# Nanobody swaps against a bacterial YCII-related protein

The target, a bacterial YCII-related domain-containing protein: MQFMLQYYYDPTTQPAEDSPEAACEFQEWMARAKAMAEAGVSVAGAPLLPPETATTIRKTRGSFTTTDGPFAETKEVLGGFDLIEVADLDAALEWARNVPGDSGTVEVRPVMNLDDLG

The starting binder, a nanobody (VHH) of 123 residues: QVQLVESGGGLVQAGGSLRLSCAASGSTFSSYIKGWYRQAPGKERELVAAIFKSGIIVYADSVKGRFTISRDNAKNTVYLQMNSLKPEDTAVYYCNFGPARRIPPSGLGSAYWGKGTPVTVSS

This is the structural model for those sequences.
């Protein structure tokens, strides 16, 4: 089964960008990424650039508007994602709990299996 | 878009040295973590060394004391000095520039990777 893991962070509670804590957390994220690959569960994933780099297009009744920034202003912002292949939701949740740091949010969402559309 | 070009790889005898270079062009992000990664045949890509904007450096345990990461900000270039090379260091070496913030680096097969520079260490 495939699950999307979406990683959110609050920009106001992160360790300082240049701190030893941030470097340690980076190393832990890299070790986790290696572990997921070695377990054969990684399908795709990437870190995202900050939300101010986003461009939003909204289509309403055939007309488009284009705005700089994310579609919504939120306290927690999307920082990255993984698409994983695991046996079930419990396996996906275990990977979601295994994230570095002492704060943050992981949304785990099952991906629709198109073979089940019948 | 950021374009990364690795160079300096080659064939070297065990105990020898190589210096890898990574030049970046295109749009750049001021808070990048600049890193070296490697992938040996049949193995997963792994972190070798990274340097943060602040100058904080991290190394994989397997290379600590033998490899040195450095940068030249004026040339937008990062280097990996590899000394006391072992056959286990044989891999394709990649550089990657990431944000300095807390960001999950999962899915290391991203299009942000160059072709890499192969390093072969013969015994």

The site combines a helical stretch of the target from Ala22 to Ala37, strand residues including Tyr7, Tyr9, Gly45 to Pro47 and Gly79 to Asp82, and loop residues including Gln14, Glu17, Asp18 and Leu49. Numbering runs sequentially along each chain, with no antibody scheme.

Nothing here is tested at the bench: all structures and binding effects come from computation. The starting nanobody, which the model cannot place reliably on the target, is the first running best.

## Trial 1: P104E and S106L

What happens when CDR3 takes glutamate for Pro104 and leucine for Ser106?

Result: Predicted binding is reduced, and both swaps are dropped. The loop gains a negative charge and trades a hydroxyl for a hydrophobic branch. Neither design docks convincingly, so contacts cannot explain the decline or assign it to one swap.

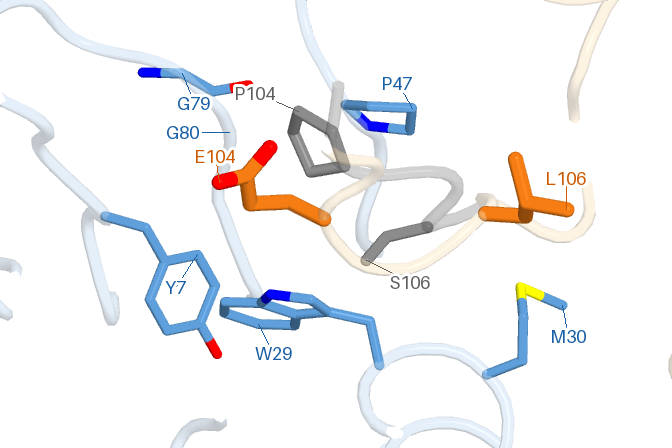
P104E and S106L near target Tyr7, Trp29 and Pro47, with the old binder laid onto the new pose; close-ups show old side chains in gray, new ones in orange and target residues in blue. In every panel, a dashed line is a polar contact in that particular model; some don't hold up in repeat predictions, and the text doesn't count them.

## Trial 2: F52D and K53N

How does CDR2 fare with aspartate for Phe52 and asparagine for Lys53?

Result: The pair is predicted to impair binding and is discarded. It removes an aromatic ring and makes the loop more negative, which might suit an acidic target poorly. With the placement uncertain before and after, that is only a guess.

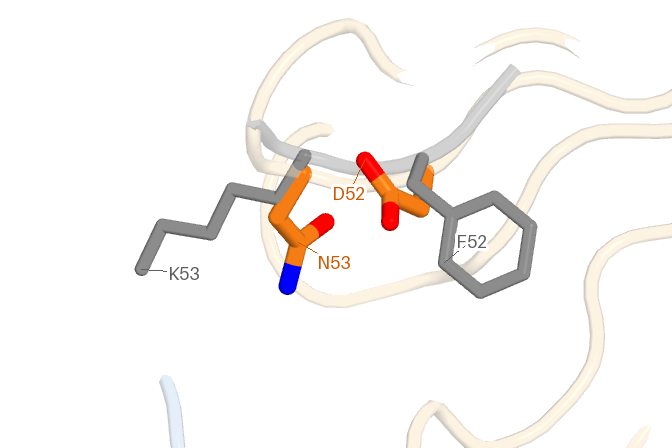
F52D and K53N, with the old binder laid onto the new pose and no target residue close enough to draw.

## Trial 3: P105G

What does replacing Pro105 with glycine do in CDR3?

Result: Predicted affinity increases, making this the running best. The nanobody now has a credible pose, with Gly105 grazing target Tyr7, Trp29, Ala46 and Phe81. Glycine has no side chain and allows backbone angles that proline forbids, which plausibly lets the loop settle among these residues.

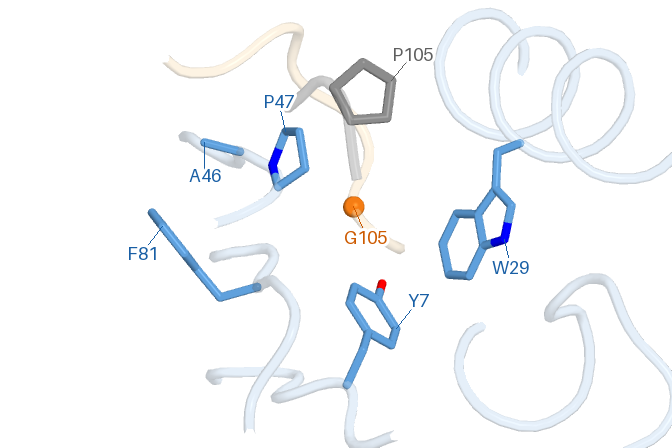
P105G beside target Tyr7, Trp29, Ala46 and Phe81, with the old binder laid onto the new pose.

## Trial 4: S110V

Does valine in place of CDR3's Ser110 matter?

Result: Predicted binding is essentially unchanged, so Ser110 stays. Neither residue keeps in contact with the target, and the added hydrophobic surface apparently has nothing to rest against.

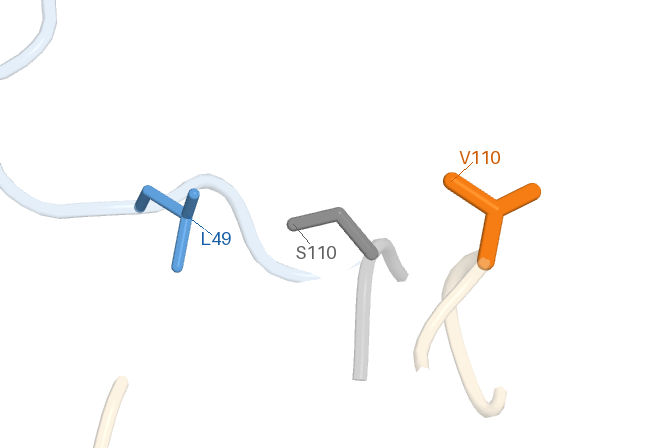
S110V, shown with target Leu49.

## Trial 5: G105K

What follows when CDR3's Gly105 becomes lysine?

Result: Predicted affinity decreases, and glycine is retained. Its light contacts with target Tyr7, Trp29, Ala46 and Phe81 give way to an uncertain placement of the whole nanobody. Since both proline and lysine fare worse here, the spot probably requires glycine's small size or flexibility.

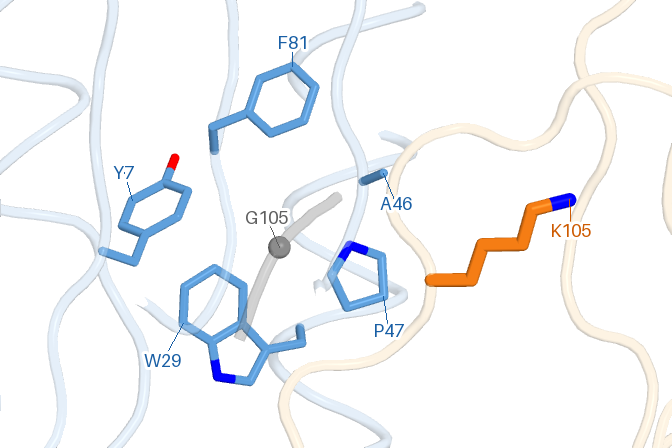
G105K beside target Tyr7, Trp29, Ala46 and Phe81, with the variant laid onto the earlier pose.

## Trial 6: S54N and I103D

What comes of asparagine for Ser54 in CDR2, together with aspartate for Ile103 in CDR3?

Result: Predicted binding is sharply reduced, and neither swap is kept. Beforehand, Ser54 hydrogen-bonds with target Asp18 and Ile103 rests against target Pro47. Afterward, no dependable pose remains. Disturbing a polar and a hydrophobic contact at once may be too much, but the trial cannot separate their effects.

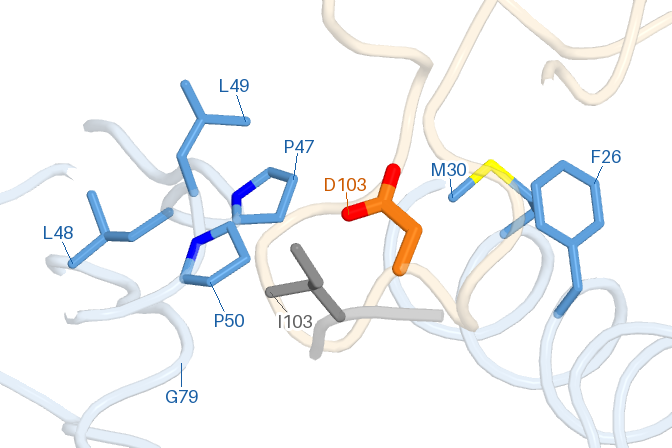
I103D near target Phe26, Met30 and Pro47, with the variant laid onto the earlier pose.

## Trial 7: I103V and P104Y

How does CDR3 respond to valine for Ile103 and tyrosine for Pro104?

Result: The two swaps are predicted to improve binding, and both enter the running best. Val103 keeps isoleucine's contact with target Pro47, adds target Phe26, and makes a backbone hydrogen bond to target Trp29. Pro104 lies against target Tyr7, Trp29 and Gly79; Tyr104 exchanges Tyr7 for Tyr9 and hydrogen-bonds to target Gln14.

Elsewhere, binder Ser106 gains a backbone hydrogen bond with target Ala46, while binder Ala50 and Val58 leave target Phe26. A closer fit to the aromatic patch is a likely reason for the gain, though neither swap can be credited alone.

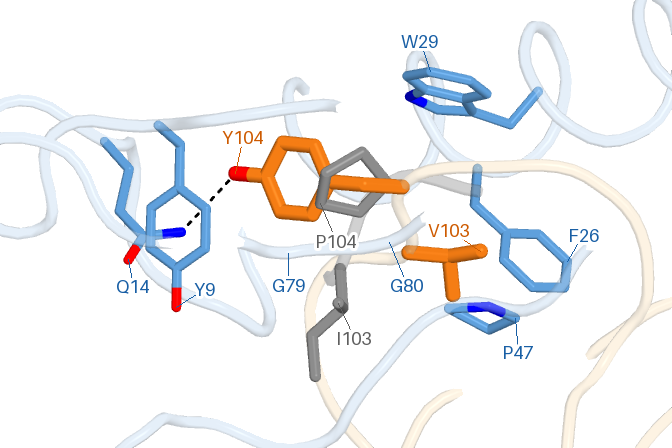
I103V and P104Y among target Tyr9, Gln14, Phe26, Trp29 and Pro47.

## Trial 8: G109D

What is the effect of aspartate in place of Gly109 in CDR3?

Result: This swap is predicted to impair binding, so Gly109 remains. Glycine brushes target Ala46 and Pro47, whereas aspartate holds no lasting contact. In the framework, Tyr37 gains target Gln27, but Glu44 loses target Ala37 and Glu46 loses its salt bridge to target Lys34. The added bulk or charge may shift how the nanobody sits.

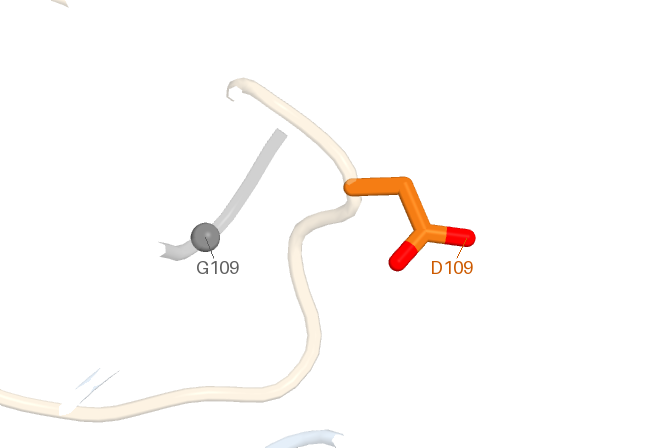
G109D, with the old binder laid onto the new pose and no target residue close enough to draw.

## Trial 9: V103D

What happens when aspartate replaces CDR3's Val103 on its own?

Result: Predicted affinity stays about level, and valine is kept. Its packing with target Phe26 and Pro47 and its hydrogen bond to target Trp29 give way to glancing contacts with target Gln14, Pro47 and Gly79. Binder Arg101 also loses a salt bridge to target Glu17.

In possible compensation, binder Ala50 and Val58 regain target Phe26, and binder Pro99 meets target Leu49. Aspartate is tolerated in this setting, so the large drop in trial 6 cannot simply be blamed on it.

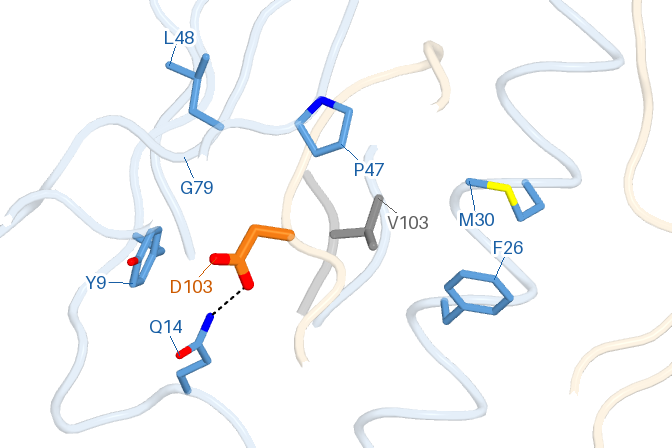
V103D with target Gln14, Phe26, Pro47 and Gly79.

## Trial 10: Y104F

What changes when CDR3's Tyr104 becomes phenylalanine?

Result: Predicted binding is much the same, and tyrosine stays. Phenylalanine gives up the hydrogen bond to target Gln14, preserves contact with target Tyr9, Trp29 and Gly79, and adds target Tyr7. The ring seems to matter more than the hydroxyl.

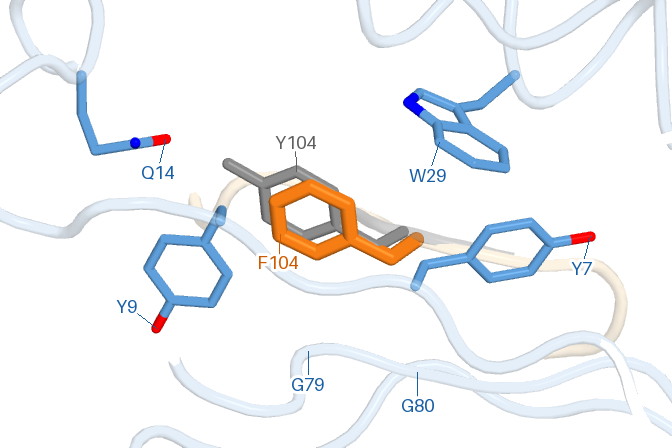
Y104F among target Tyr7, Tyr9, Gln14 and Trp29.

## Trial 11: P99N

How does asparagine compare with Pro99 in CDR3?

Result: No clear change in binding is predicted, so Pro99 is retained. Proline has no persistent contact at this stage, and asparagine only skims target Leu49. Other contacts shuffle: binder Val58 gains target Phe26, while binder Ser54 loses a backbone hydrogen bond to target Asp18. Position 99 appears peripheral.

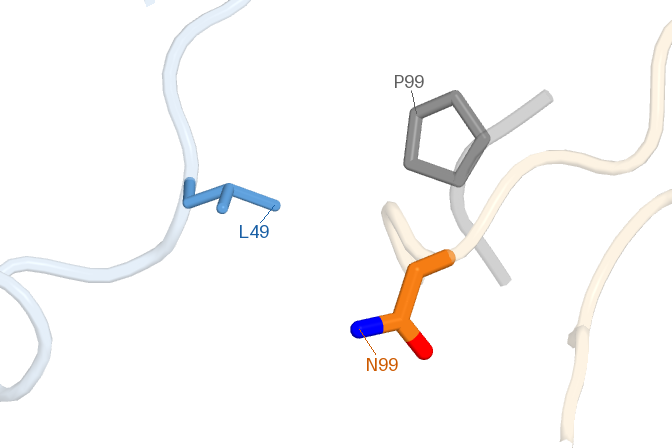
P99N beside target Leu49.

## Trial 12: L108F

What does phenylalanine do in place of CDR3's Leu108?

Result: Predicted affinity hardly moves, and Leu108 stays. Both side chains lean on target Met30, and binder Pro99 picks up target Leu49 in the variant. Leucine presumably already supplies the hydrophobic surface this spot can use.

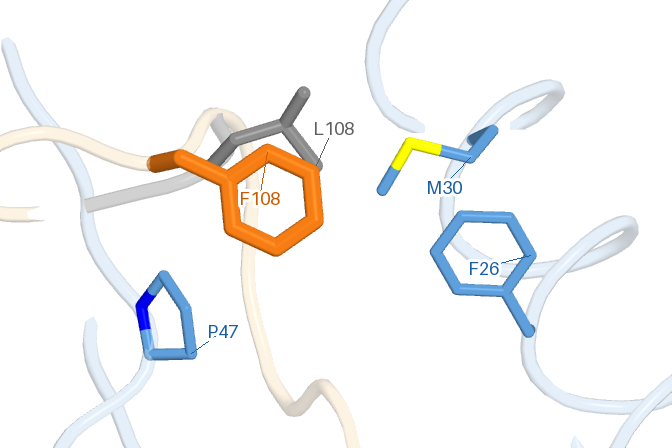
L108F near target Phe26, Met30 and Pro47.

## Trial 13: Y32R

What happens when CDR1 carries arginine in place of Tyr32?

Result: Predicted binding is improved, and Arg32 joins the running best. The contacts do not explain why. Neither residue engages the target consistently, and the design loses both the salt bridge from binder Glu46 to target Lys34 and the backbone bond from binder Ser106 to target Ala46. Longer-range attraction to the acidic target is one possibility.

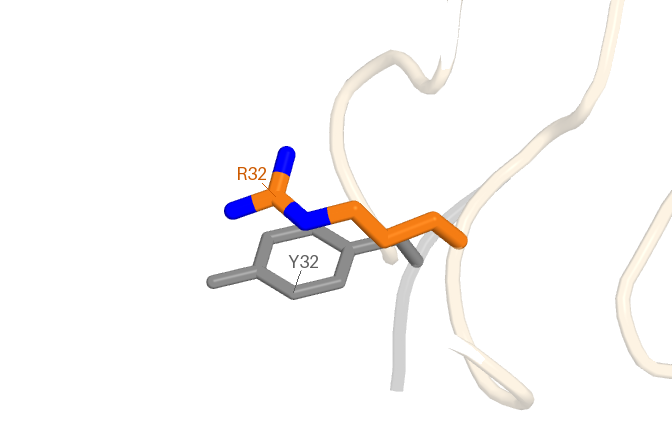
Y32R, with no target residue close enough to draw.

## Trial 14: A100S and R101P

How does CDR3 fare with serine for Ala100 and proline for Arg101?

Result: Predicted affinity increases, and both swaps are carried forward. Ala100 only grazes target Glu17, whereas Ser100 hydrogen-bonds to it. Arg101 touches target Pro50, whereas Pro101 sits against Glu17. Binder Arg32 now forms a salt bridge with that same glutamate, and the bridge from binder Glu46 to target Lys34 returns.

Surrounding the target's carboxylate with a hydroxyl and a positive charge probably helps, and proline may steady the loop. Each swap's share is unknown.

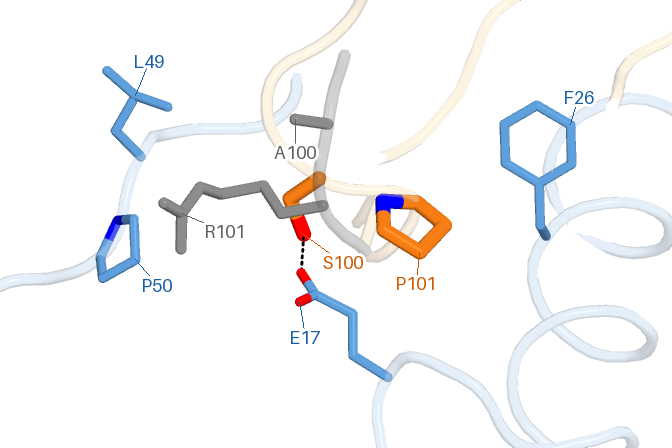
A100S and R101P with target Glu17, Phe26, Leu49 and Pro50.

## Trial 15: R102I

What follows from replacing CDR3's Arg102 with isoleucine?

Result: The swap is predicted to improve binding and becomes part of the running best. Arginine's hydrogen bonds to target Gln14 and the backbone of target Pro15 disappear. Isoleucine maintains the packing with target Gln14 and Glu17 and also reaches target Ala22. A compact nonpolar side chain may fill this space better than a long, charged one that is costly to bury.

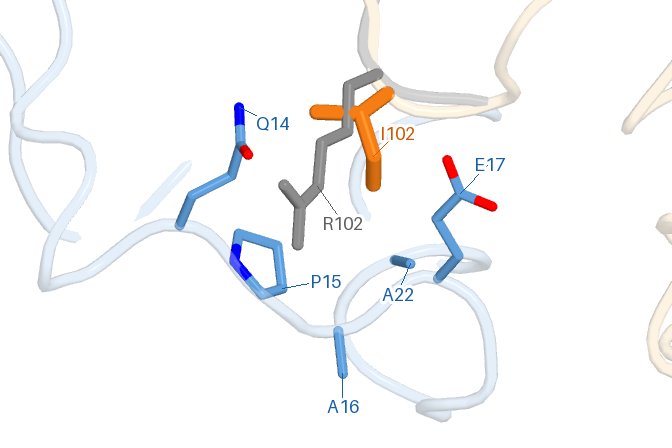
R102I with target Gln14, Pro15, Glu17 and Ala22.

## Trial 16: I33V

Does shortening CDR1's Ile33 to valine make a difference?

Result: Predicted binding is about unchanged, so Ile33 stays. Either residue contacts target Phe26, suggesting that isoleucine's extra carbon adds little. Binder Glu44 gains contact with target Glu38, to no evident effect.

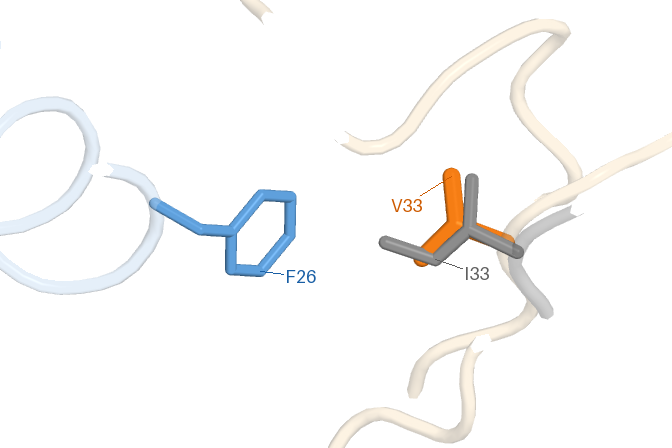
I33V beside target Phe26.

## Trial 17: I102R and G107P

What happens in CDR3 when Ile102 returns to arginine and Gly107 becomes proline?

Result: Predicted affinity decreases, and both swaps are dropped. Arg102 recovers its hydrogen bonds to target Gln14 and Pro15 but loses target Ala22. Gly107 lightly touches target Gly45 and Pro47, while Pro107 presses against target Met30 and Pro47. In CDR2, Phe52 leaves target Ala22 and Val58 leaves target Phe26. The decline agrees with trial 15's preference for isoleucine, leaving proline's own effect unresolved.

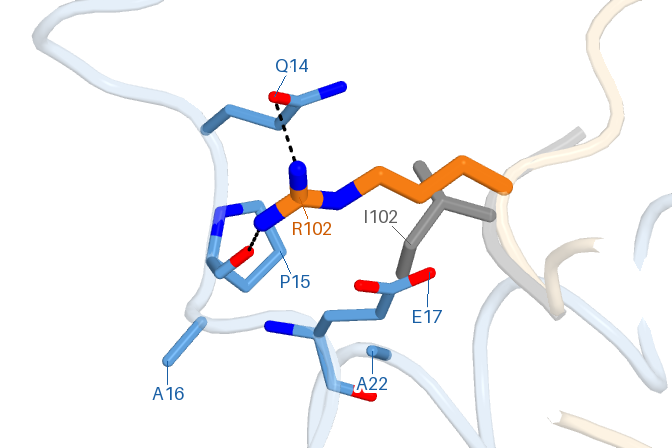
I102R with target Gln14, Pro15, Glu17 and Ala22.

## The overall best

The best design comes from trial 15 and carries Y32R, A100S, R101P, R102I, I103V, P104Y and P105G. Its predicted binding is far better than the starting nanobody's, and its interface is modelled with confidence.

Its sequence: QVQLVESGGGLVQAGGSLRLSCAASGSTFSSRIKGWYRQAPGKERELVAAIFKSGIIVYADSVKGRFTISRDNAKNTVYLQMNSLKPEDTAVYYCNFGPSPIVYGSGLGSAYWGKGTPVTVSS

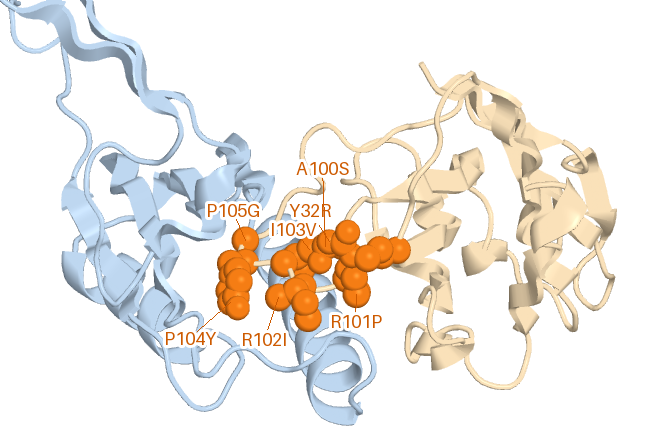
The whole final complex, with the target pale blue, the binder pale orange and side chains that differ from the start as orange spheres.

## What this target wants from a binder

The predictions favor a CDR3 that fits closely into the target's aromatic patch. That means glycine at binder position 105 and a ring at 104, either tyrosine or phenylalanine, against target Tyr9 and Trp29. Val103 meets target Phe26, Trp29 and Pro47, although this position tolerates change.

At the target's loop, they favor the combination of binder Arg32, Ser100 and Pro101 around Glu17, with nonpolar isoleucine at 102 next door.

Along the modelled helix, binder Ile33, Leu47, Ala50, Phe52 and Val58 surround target Phe26, and binder Leu108 covers target Met30. Valine at 33 or phenylalanine at 108 serves about equally well. Polar contacts link binder Glu46 to target Lys34 and binder Ser106 to target Asp82, though neither is tested alone.

The predictions argue against proline or lysine at binder position 105, aspartate at 109 and arginine at 102. They also disfavor the pairs P104E with S106L, F52D with K53N, and especially S54N with I103D, without showing which member of each is responsible.